The target was the molybdopterin synthase sulfur carrier subunit from Pseudomonadota, with the sequence: MITVLFFAQLRETLGCEQLELEASNILTVAQLQSQLQTRGENWQKALGDERVLVAVNQSMAKPDTPVGDGDEVALFPPVTGG

The starting binder was a nanobody (VHH), with the sequence: EVQLVESGGGLVKPGGSLRLSCAASGFTFSDYDAFWFRQAPGKEREFVSAITDSGMTFYADSVKGRFTISRDNAKNSLYLQMNSLRAEDTAVYYCVTQSDYGEGLVAYWGQGTLVTVSS

Predicted complex (target, then binder):
């Protein structure tokens, strides 16, 4: 199982602080993020922005970063501006 | 008005240490996640570290084990302890937070503080 944590405004927007996904074969951050978006329109809107920050096991990750069984994936809303 | 003011940058030799500070004002700092980003000359801004409103911490692979993010909500302050500094850590370091404003999240960035790691 992959543990997915949602932080900041994502918790309120999605109505979800945490969920678990089954790991199967090799799954990347991009694939995980796409799978989460299939859960509904609010998920697609919140997580479809490429600027959403993703960490795997408390280290920031890229879209091609592998994700597997036992990993903890954290998502934060986009950090924009500047 | 929201303000983030970084300090503590300077010139340091490889292997040395610096502690960056960020003073926040104009909003309820304790309600929001806070971040350090950096931008080296000729490169894009890159994530360094994050700390959530509940105190969970996250790091870029390149700094994990050497940098420690912390916050003091009573002082509206964010910190970055940088140890074992390397030349590749040379960059302008930015304090960043997100604040709810109207129609969505708005990121606020400080002016930055320059860290130069050179022999």
């Amino acid at each position: 199982m992959i543990t997915v944590l949602f932080f900041a405004q994502l918790r309120e927007t999605l109505g979800c602080e945490q969920l678990e996904l089954e790991a199967s074969n090799i799954l990347t951050v991009a694939q995980l993020q796409s799978q989460l978006q299939t859960r509904g329109e609010n998920w697609q809107k919140a997580l479809g922005d490429e600027r959403v920050l993703v960490a795997v096991n408390q280290s920031m990750a890229k879209p091609d970063t592998p994700v597997g069984d036992g990993d903890e994936v954290a998502l934060f809303p986009p950090v924009t501006g500047g | 008005e929201v303000q983030l003011v970084e300090s503590g940058g300077g010139l340091v030799k490889p292997g040395g240490s610096l502690r960056l500070s960020c003073a926040a004002s104009g909003f309820t700092f304790s309600d929001y996640d806070a971040f350090w980003f950096r931008q080296a000359p000729g490169k894009e801004r890159e994530f360094v570290s994050a700390i959530t409103d509940s105190g969970m911490t996250f790091y870029a692979d390149s700094v994990k084990g050497r940098f420690t993010i912390s916050r003091d909500n009573a002082k509206n302050s964010l910190y970055l302890q940088m140890n074992s500094l390397r030349a590749e850590d040379t960059a302008v370091y930015y304090c960043v937070t997100q604040s709810d404003y109207g129609e969505g999240l708005v990121a606020y960035w400080g002016q930055g503080t320059l860290v130069t790691v050179s022999s």

The site comprised a hydrophobic strand surface around target Phe7 and Phe76, a helical stretch from Gln9 to Thr13, the Asn57 to Met60 loop, and the tail from Pro77 to Gly82. Nothing was measured in the laboratory: structures and effects on binding were all computational predictions. Numbering ran sequentially along each chain, following no antibody scheme. Substituted residues always belonged to the binder, and their contact partners to the target.

Trial 1 combined p.Asp33Phe in CDR1 with p.Gln98Ile in CDR3. Asp33 had grazed Phe7, Ala8 and Phe76, while Gln98 had hydrogen-bonded to the Pro78 backbone and rested against Val79. The pair was predicted to impair binding. No reliable complex emerged, so contacts could not explain the loss.

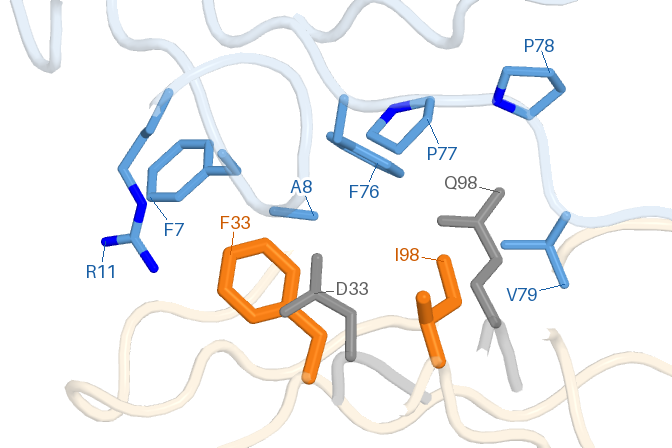
Substitutions p.Gln98Ile and p.Asp33Phe, with old side chains gray, new ones orange, and target residues, including Phe7, Phe76 and Pro78, blue. The close-ups each come from a single predicted structure, whose polar contacts are dashed; only those that persist from model to model count as bonds in the text.

Trial 2 introduced p.Tyr59His in CDR2 and p.Leu105Trp in CDR3. Tyr59 had paired backbone to backbone with Gln58 and Met60, and Leu105 had lain against Gln9 and Pro77. Predicted binding hardly changed, and the start remained the running best. His59 kept the pairing, as main-chain bonds would allow, while Trp105 additionally reached Leu10 and Pro78 without evident benefit.

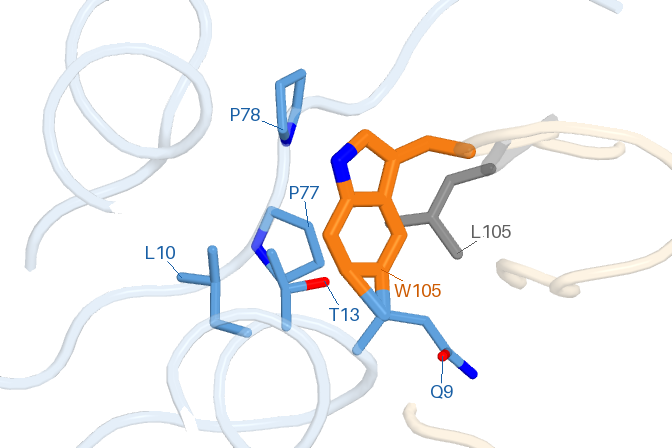
Substitution p.Leu105Trp beside target Gln9, Leu10, Pro77 and Pro78.

In trial 3, p.Gln98Phe alone replaced the glutamine that met Pro78 and Val79. This was predicted to impair binding. The variant could not be placed with confidence, but a bulky ring unable to donate a hydrogen bond plausibly suited the tail's exposed backbone poorly.

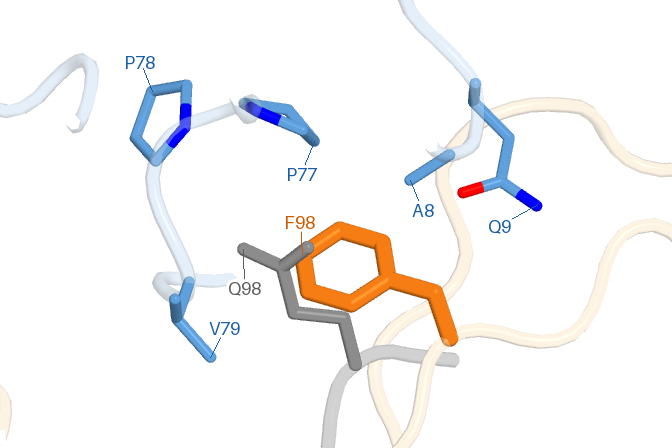
Substitution p.Gln98Phe near target Pro77, Pro78 and Val79.

Trial 4 made p.Met56Leu in CDR2, where methionine had leaned on Phe7. Binding was predicted to stay about level, and methionine was retained. Leu56 only skimmed Leu5, Phe7 and Gln58, and binder Leu105 lost its contact with target Pro77, suggesting some tolerance for looser packing.

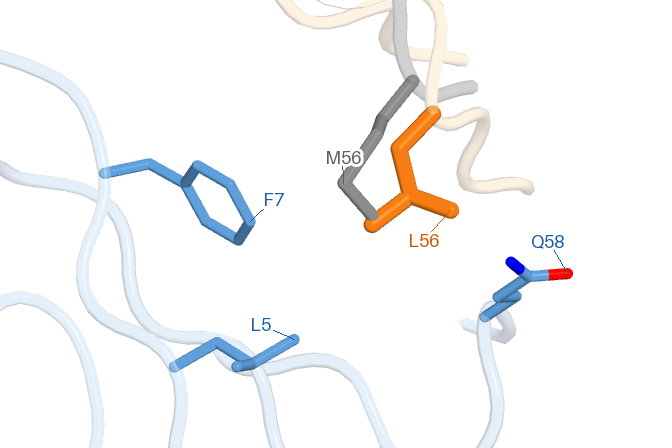
Substitution p.Met56Leu with target Leu5, Phe7 and Gln58.

Trial 5 paired p.Phe35Val in CDR1 with p.Met56Phe, altering residues that had contacted Val79 and Phe7, respectively. Together they were predicted to impair binding, and no dependable arrangement was obtained. Either reduced coverage of target Val79 or crowding near Phe7 could have been responsible.

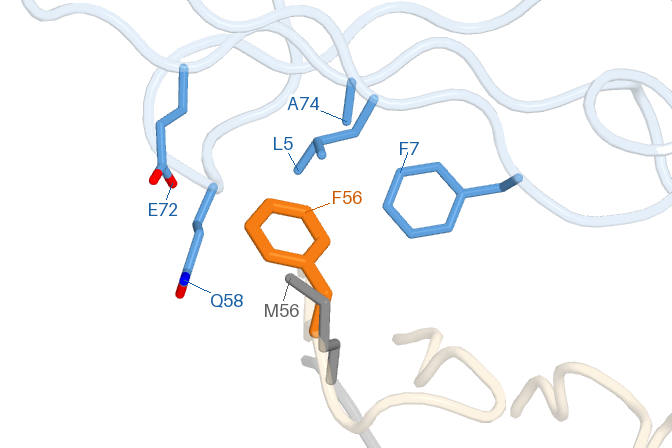
Substitution p.Met56Phe among target Leu5, Phe7, Gln58 and Ala74.

Trial 6 altered CDR3 through p.Asp100Ser and p.Gly104Glu. Asp100 had only brushed Gln9, and Gly104 had lacked a stable partner. The combination was predicted to improve binding greatly and became the running best. The Ser100 backbone hydrogen-bonded to Arg11, Glu104 lightly touched Gln9, and binder Thr57 gained a backbone bond to target Gln58. Because the new bonds used the main chain, a better-seated loop seemed likely, although neither substitution was isolated.

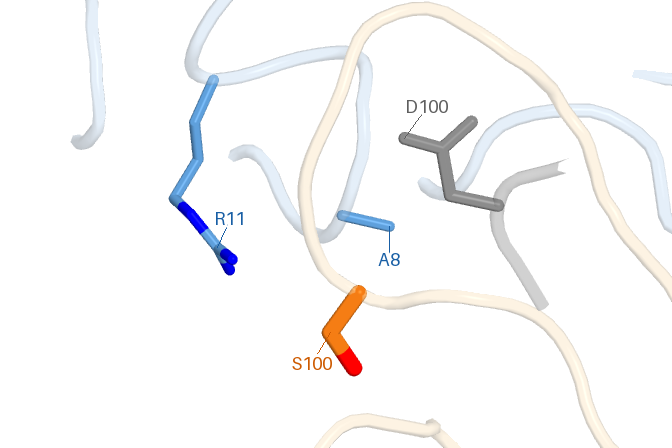
Substitution p.Asp100Ser near target Ala8 and Arg11, with the old binder superimposed on the new pose.

In trial 7, p.Met56Ile accompanied p.Ser100Ala. Met56 had by then nestled against Leu5, Phe7 and Gln58, while the Ser100 backbone held Arg11. The substitutions were predicted to impair binding. Ala100 preserved that bond, but Ile56 kept only Phe7, and new bonds from binder Asp61 and Gly102 to target Ser59 and Gln9 did not compensate. Isoleucine's branching close to the backbone may have fitted poorly, though it was not tested alone.

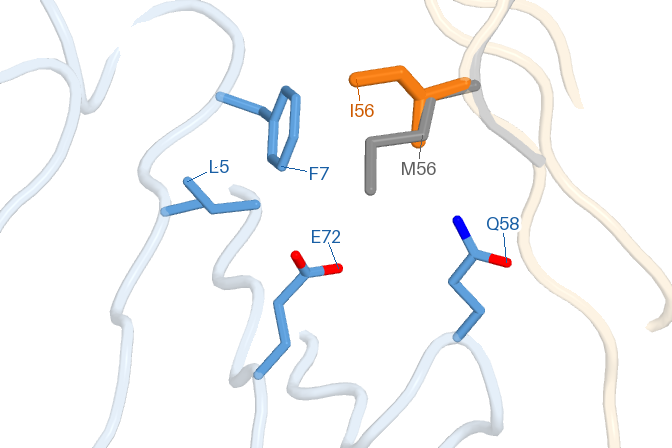
Substitution p.Met56Ile beside target Leu5, Phe7 and Gln58.

Trial 8 applied p.Gln98Tyr and p.Ser100Thr to residues that had bonded to Pro78 and Arg11, respectively. A severe impairment of binding was predicted. Without a trustworthy structure the cause remained uncertain, although the result echoed the earlier aromatic replacement of binder Gln98.

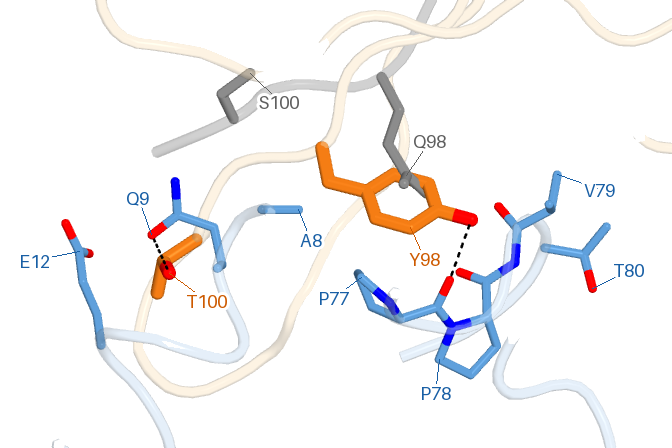
Substitutions p.Gln98Tyr and p.Ser100Thr with target Gln9, Glu12, Pro78 and Val79.

Trial 9 joined p.Gln98Val to p.Gly102Asn in CDR3. Gln98 had engaged Pro78 and Val79, whereas Gly102 had scarcely reached Gln9 and Glu12. These changes were predicted to impair binding sharply, and the binder's placement was unresolved. Losing either the glutamine amide or glycine's backbone freedom might have contributed.

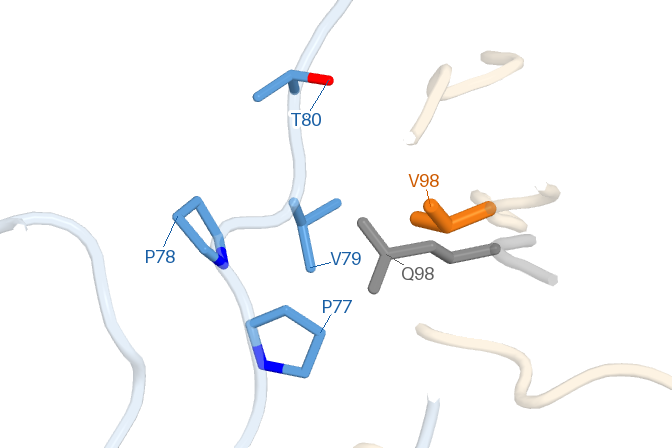
Substitution p.Gln98Val near target Pro77 to Thr80, with the variant superimposed on the earlier design's pose.

Trial 10 tested p.Thr57Tyr in CDR2 with p.Ser99Leu in CDR3. The Thr57 backbone had bonded to Gln58, and Ser99 had grazed Ala8. Predicted binding was heavily impaired. Tyr57 kept its bond, but Leu99 found no lasting partner and binder Ser100 released target Arg11. Binder Asp53 gained a salt bridge to that arginine, and Asp61 a bond to target Ser59. A displaced CDR3 was one possible explanation.

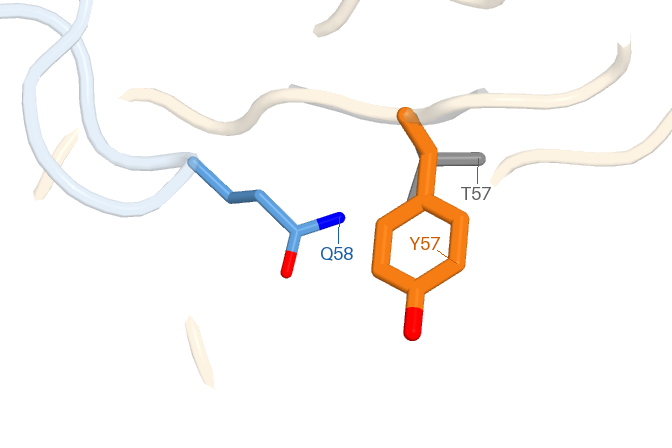
Substitution p.Thr57Tyr next to target Gln58.

Trial 11 made the single substitution p.Thr52Pro in CDR2, where threonine had sat against Phe7 and Phe76. It was predicted to improve binding and was carried forward. Pro52 contacted the same rings, while hydrogen bonds appeared from the binder's Ser99 and Glu104 backbones to target Gln9, and from binder Ser100 to target Arg11. Proline's rigid, nonpolar ring probably suited the aromatic surface and may have steadied the binder's orientation.

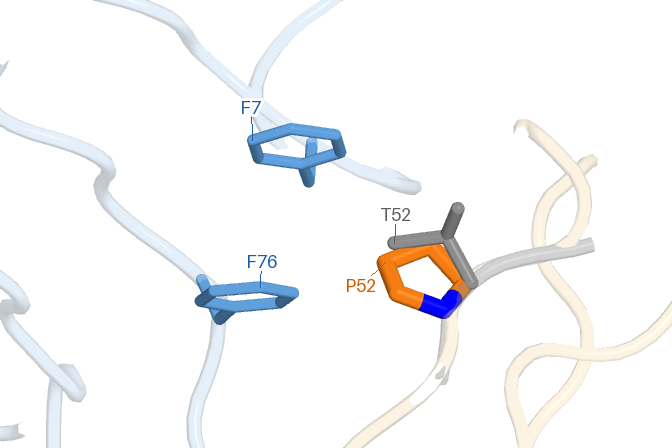
Substitution p.Thr52Pro against target Phe7 and Phe76.

Trial 12 combined p.Ser100Ala and p.Tyr101Glu. Ser100 had bonded to Arg11 through backbone and side chain, while Tyr101 had skimmed Gln9, Arg11 and Glu12. No appreciable change in binding was predicted, and neither was kept. Ala100 retained the backbone bond, and Glu101 had no steady partner. Binder Gln98 gained a bond to target Thr80 as binder Gly102 lost one to target Glu12. The serine hydroxyl and tyrosine ring thus appeared dispensable.

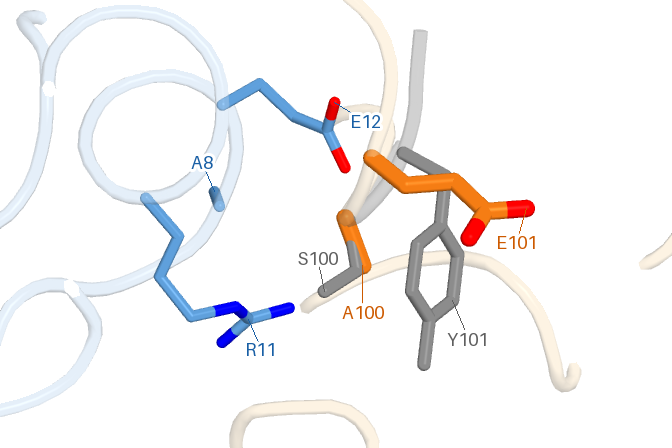
Substitutions p.Ser100Ala and p.Tyr101Glu near target Ala8, Arg11 and Glu12.

In trial 13, p.Ser54Thr changed a CDR2 residue at the edge of Phe7, and p.Ser100Arg replaced the serine holding Arg11. The pair was predicted to impair binding. Thr54 remained peripheral. Arg100 formed a salt bridge with Glu17 and a backbone bond with Gln9, but brought its positive charge against Arg11. Despite gains elsewhere, binder Ser99 and Glu104 lost their backbone bonds to target Gln9, and Leu105 left target Pro77. Charge repulsion may have unsettled the loop.

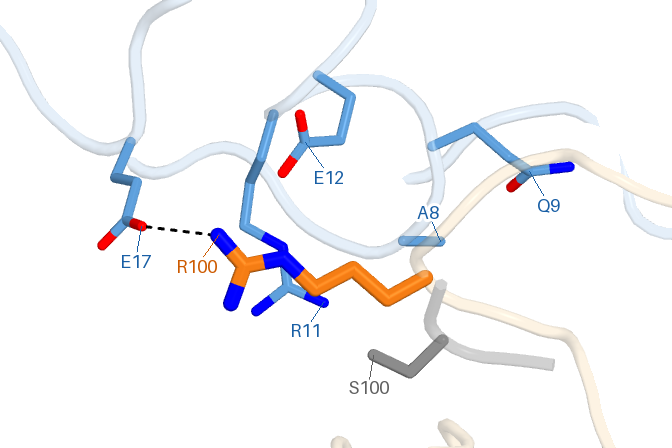
Substitution p.Ser100Arg among target Gln9, Arg11 and Glu17.

Trial 14 introduced p.Asp33Tyr and p.Tyr101Gln, at positions that had made only glancing contact with Ala8 and the helix, respectively. They were predicted to impair binding severely. Tyr33 pressed against Phe7 and Ala8 and hydrogen-bonded to Ala8 and Arg11, while Gln101 was unengaged. The CDR3 bonds gained in trial 11 disappeared, suggesting that the new contacts came at that loop's expense.

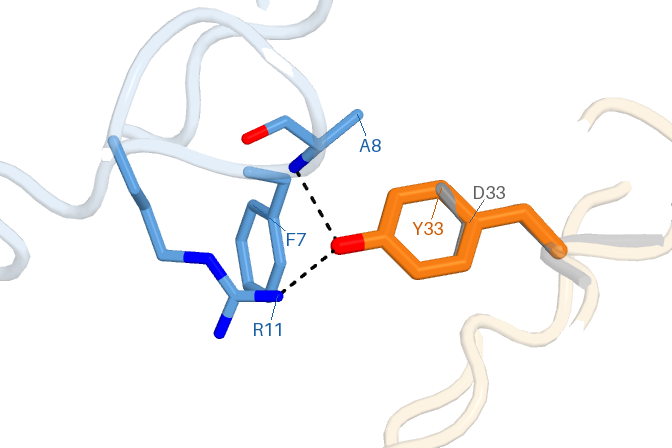
Substitution p.Asp33Tyr beside target Phe7, Ala8 and Arg11.

Trial 15 coupled p.Pro52Asp with p.Leu105Gln. Pro52 had covered Phe7 and Phe76, and Leu105 had contacted Gln9 and Pro77, with a backbone bond to Thr80. The prediction was a large impairment of binding. Asp52 retained only Phe7 and Gln105 only Gln9, while binder Ser100 lost its side-chain bond to target Arg11. Polar groups probably made poor partners for the target's nonpolar Phe76 and Pro77.

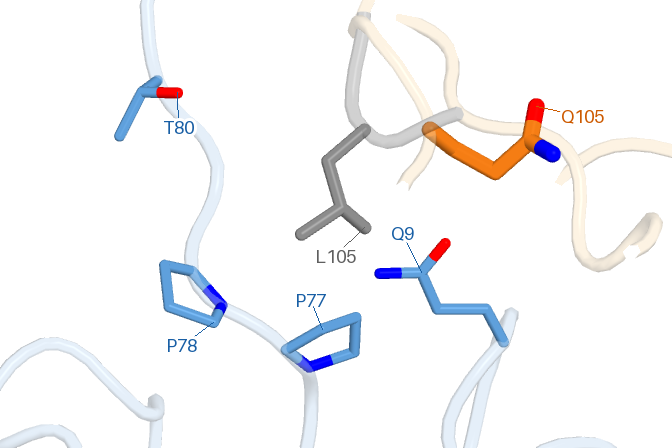
Substitution p.Leu105Gln with target Gln9, Pro77 and Thr80.

Trial 16 made p.Ser99Asn and p.Tyr101Ser. Ser99 had bonded to Gln9 through backbone and side chain, whereas Tyr101 had merely brushed the helix. Predicted to improve binding, this variant became the running best. Asn99 preserved those bonds, and the Ser101 backbone also engaged Gln9. Binder Gln98 and Asp61 gained bonds to target Thr80 and Ser59, respectively, although the Ser100 side chain released target Arg11. The reorganized polar network may have accounted for the joint gain.

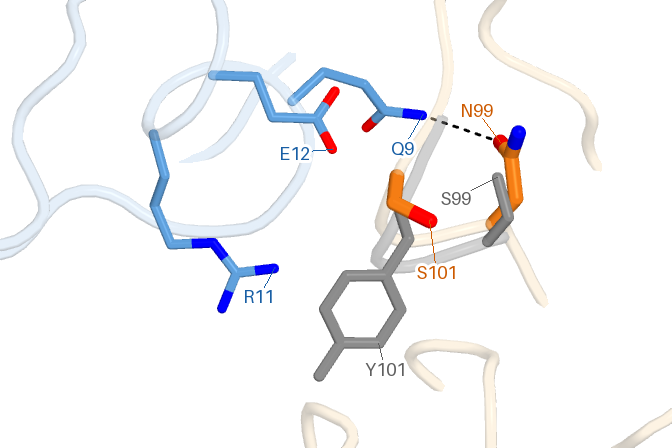
Substitutions p.Ser99Asn and p.Tyr101Ser beside target Gln9, Arg11 and Glu12.

In trial 17, the reversion p.Ser101Tyr came with p.Ala107Asn, also in CDR3. The Ser101 backbone had bonded to Gln9, and Ala107 had rested on Thr80. The pair was predicted to improve binding and was adopted. Asn107 hydrogen-bonded to Thr80, while Tyr101 only grazed Arg11 and Glu12. Binder Glu103 engaged target Gln9 and Glu12, and binder Phe35 reached target Phe76, though the bonds just gained by Gln98 and Asp61 lapsed. An amide plausibly suited the polar threonine, but its contribution was not isolated.

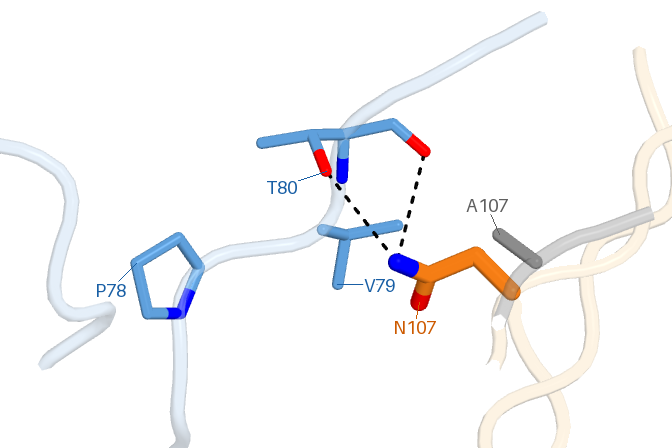
Substitution p.Ala107Asn near target Pro78, Val79 and Thr80.

Trial 18 paired p.Ser100Ala with p.Glu103Arg. The original residues had made backbone bonds to Arg11 and Gln9, respectively, with Glu103 also lying against Glu12 and Thr13. Predicted binding was essentially unchanged, and the running best stood. All these contacts survived the charge reversal, suggesting that backbone position mattered more here than side-chain charge.

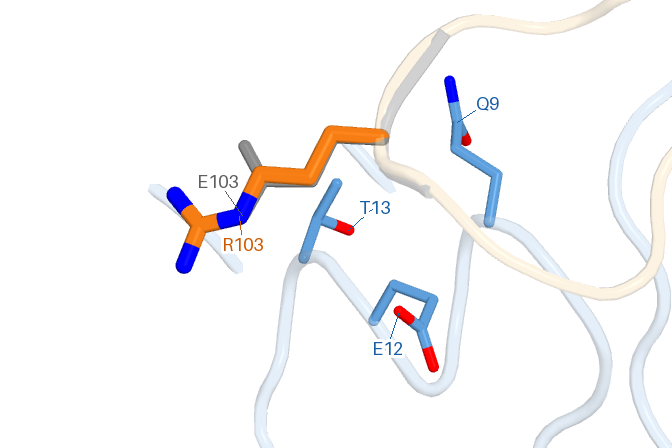
Substitution p.Glu103Arg alongside target Gln9, Glu12 and Thr13.

The best design overall came from trial 17 and was predicted to bind far better than the start. It carried p.Thr52Pro, p.Ser99Asn, p.Asp100Ser, p.Gly104Glu and p.Ala107Asn, giving the sequence: EVQLVESGGGLVKPGGSLRLSCAASGFTFSDYDAFWFRQAPGKEREFVSAIPDSGMTFYADSVKGRFTISRDNAKNSLYLQMNSLRAEDTAVYYCVTQNSYGEELVNYWGQGTLVTVSS

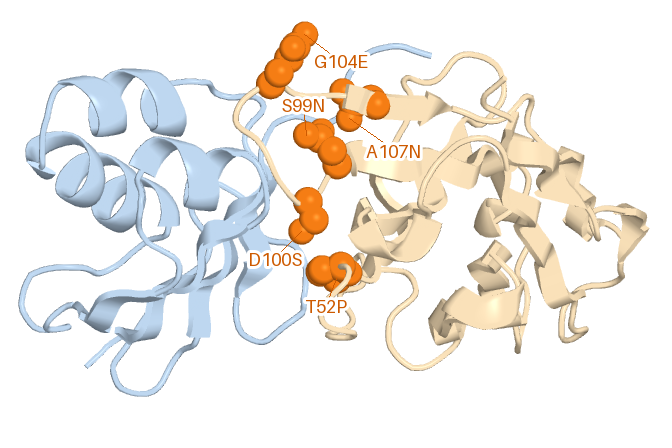
The whole final complex, with the target pale blue, the binder pale orange, and side chains differing from the start shown as orange spheres.

Taken together, the predictions favored a binder with nonpolar cover for the target's hydrophobic surfaces: Pro52 and Phe58 over target Phe7 and Phe76, Leu105 against target Pro77, and Phe35, Phe37 and Trp109 around target Val79. Methionine or leucine served at binder position 56. Main-chain bonds linked binder positions 57 and 59 to the target's Gln58 loop, and positions 100, 102 and 103 to its helix. The favored CDR3 had a small residue at 100, introduced alongside Glu104, and amides at 98, 99 and 107, with Gln98 and Asn107 bonding to the target's tail. The predictions disfavored every variant that replaced Gln98 with a hydrophobic or aromatic residue. On the less certain evidence of paired substitutions, they also argued against aromatic bulk at binder position 33, leucine at 99, arginine at 100, and aspartate at 52 combined with glutamine at 105.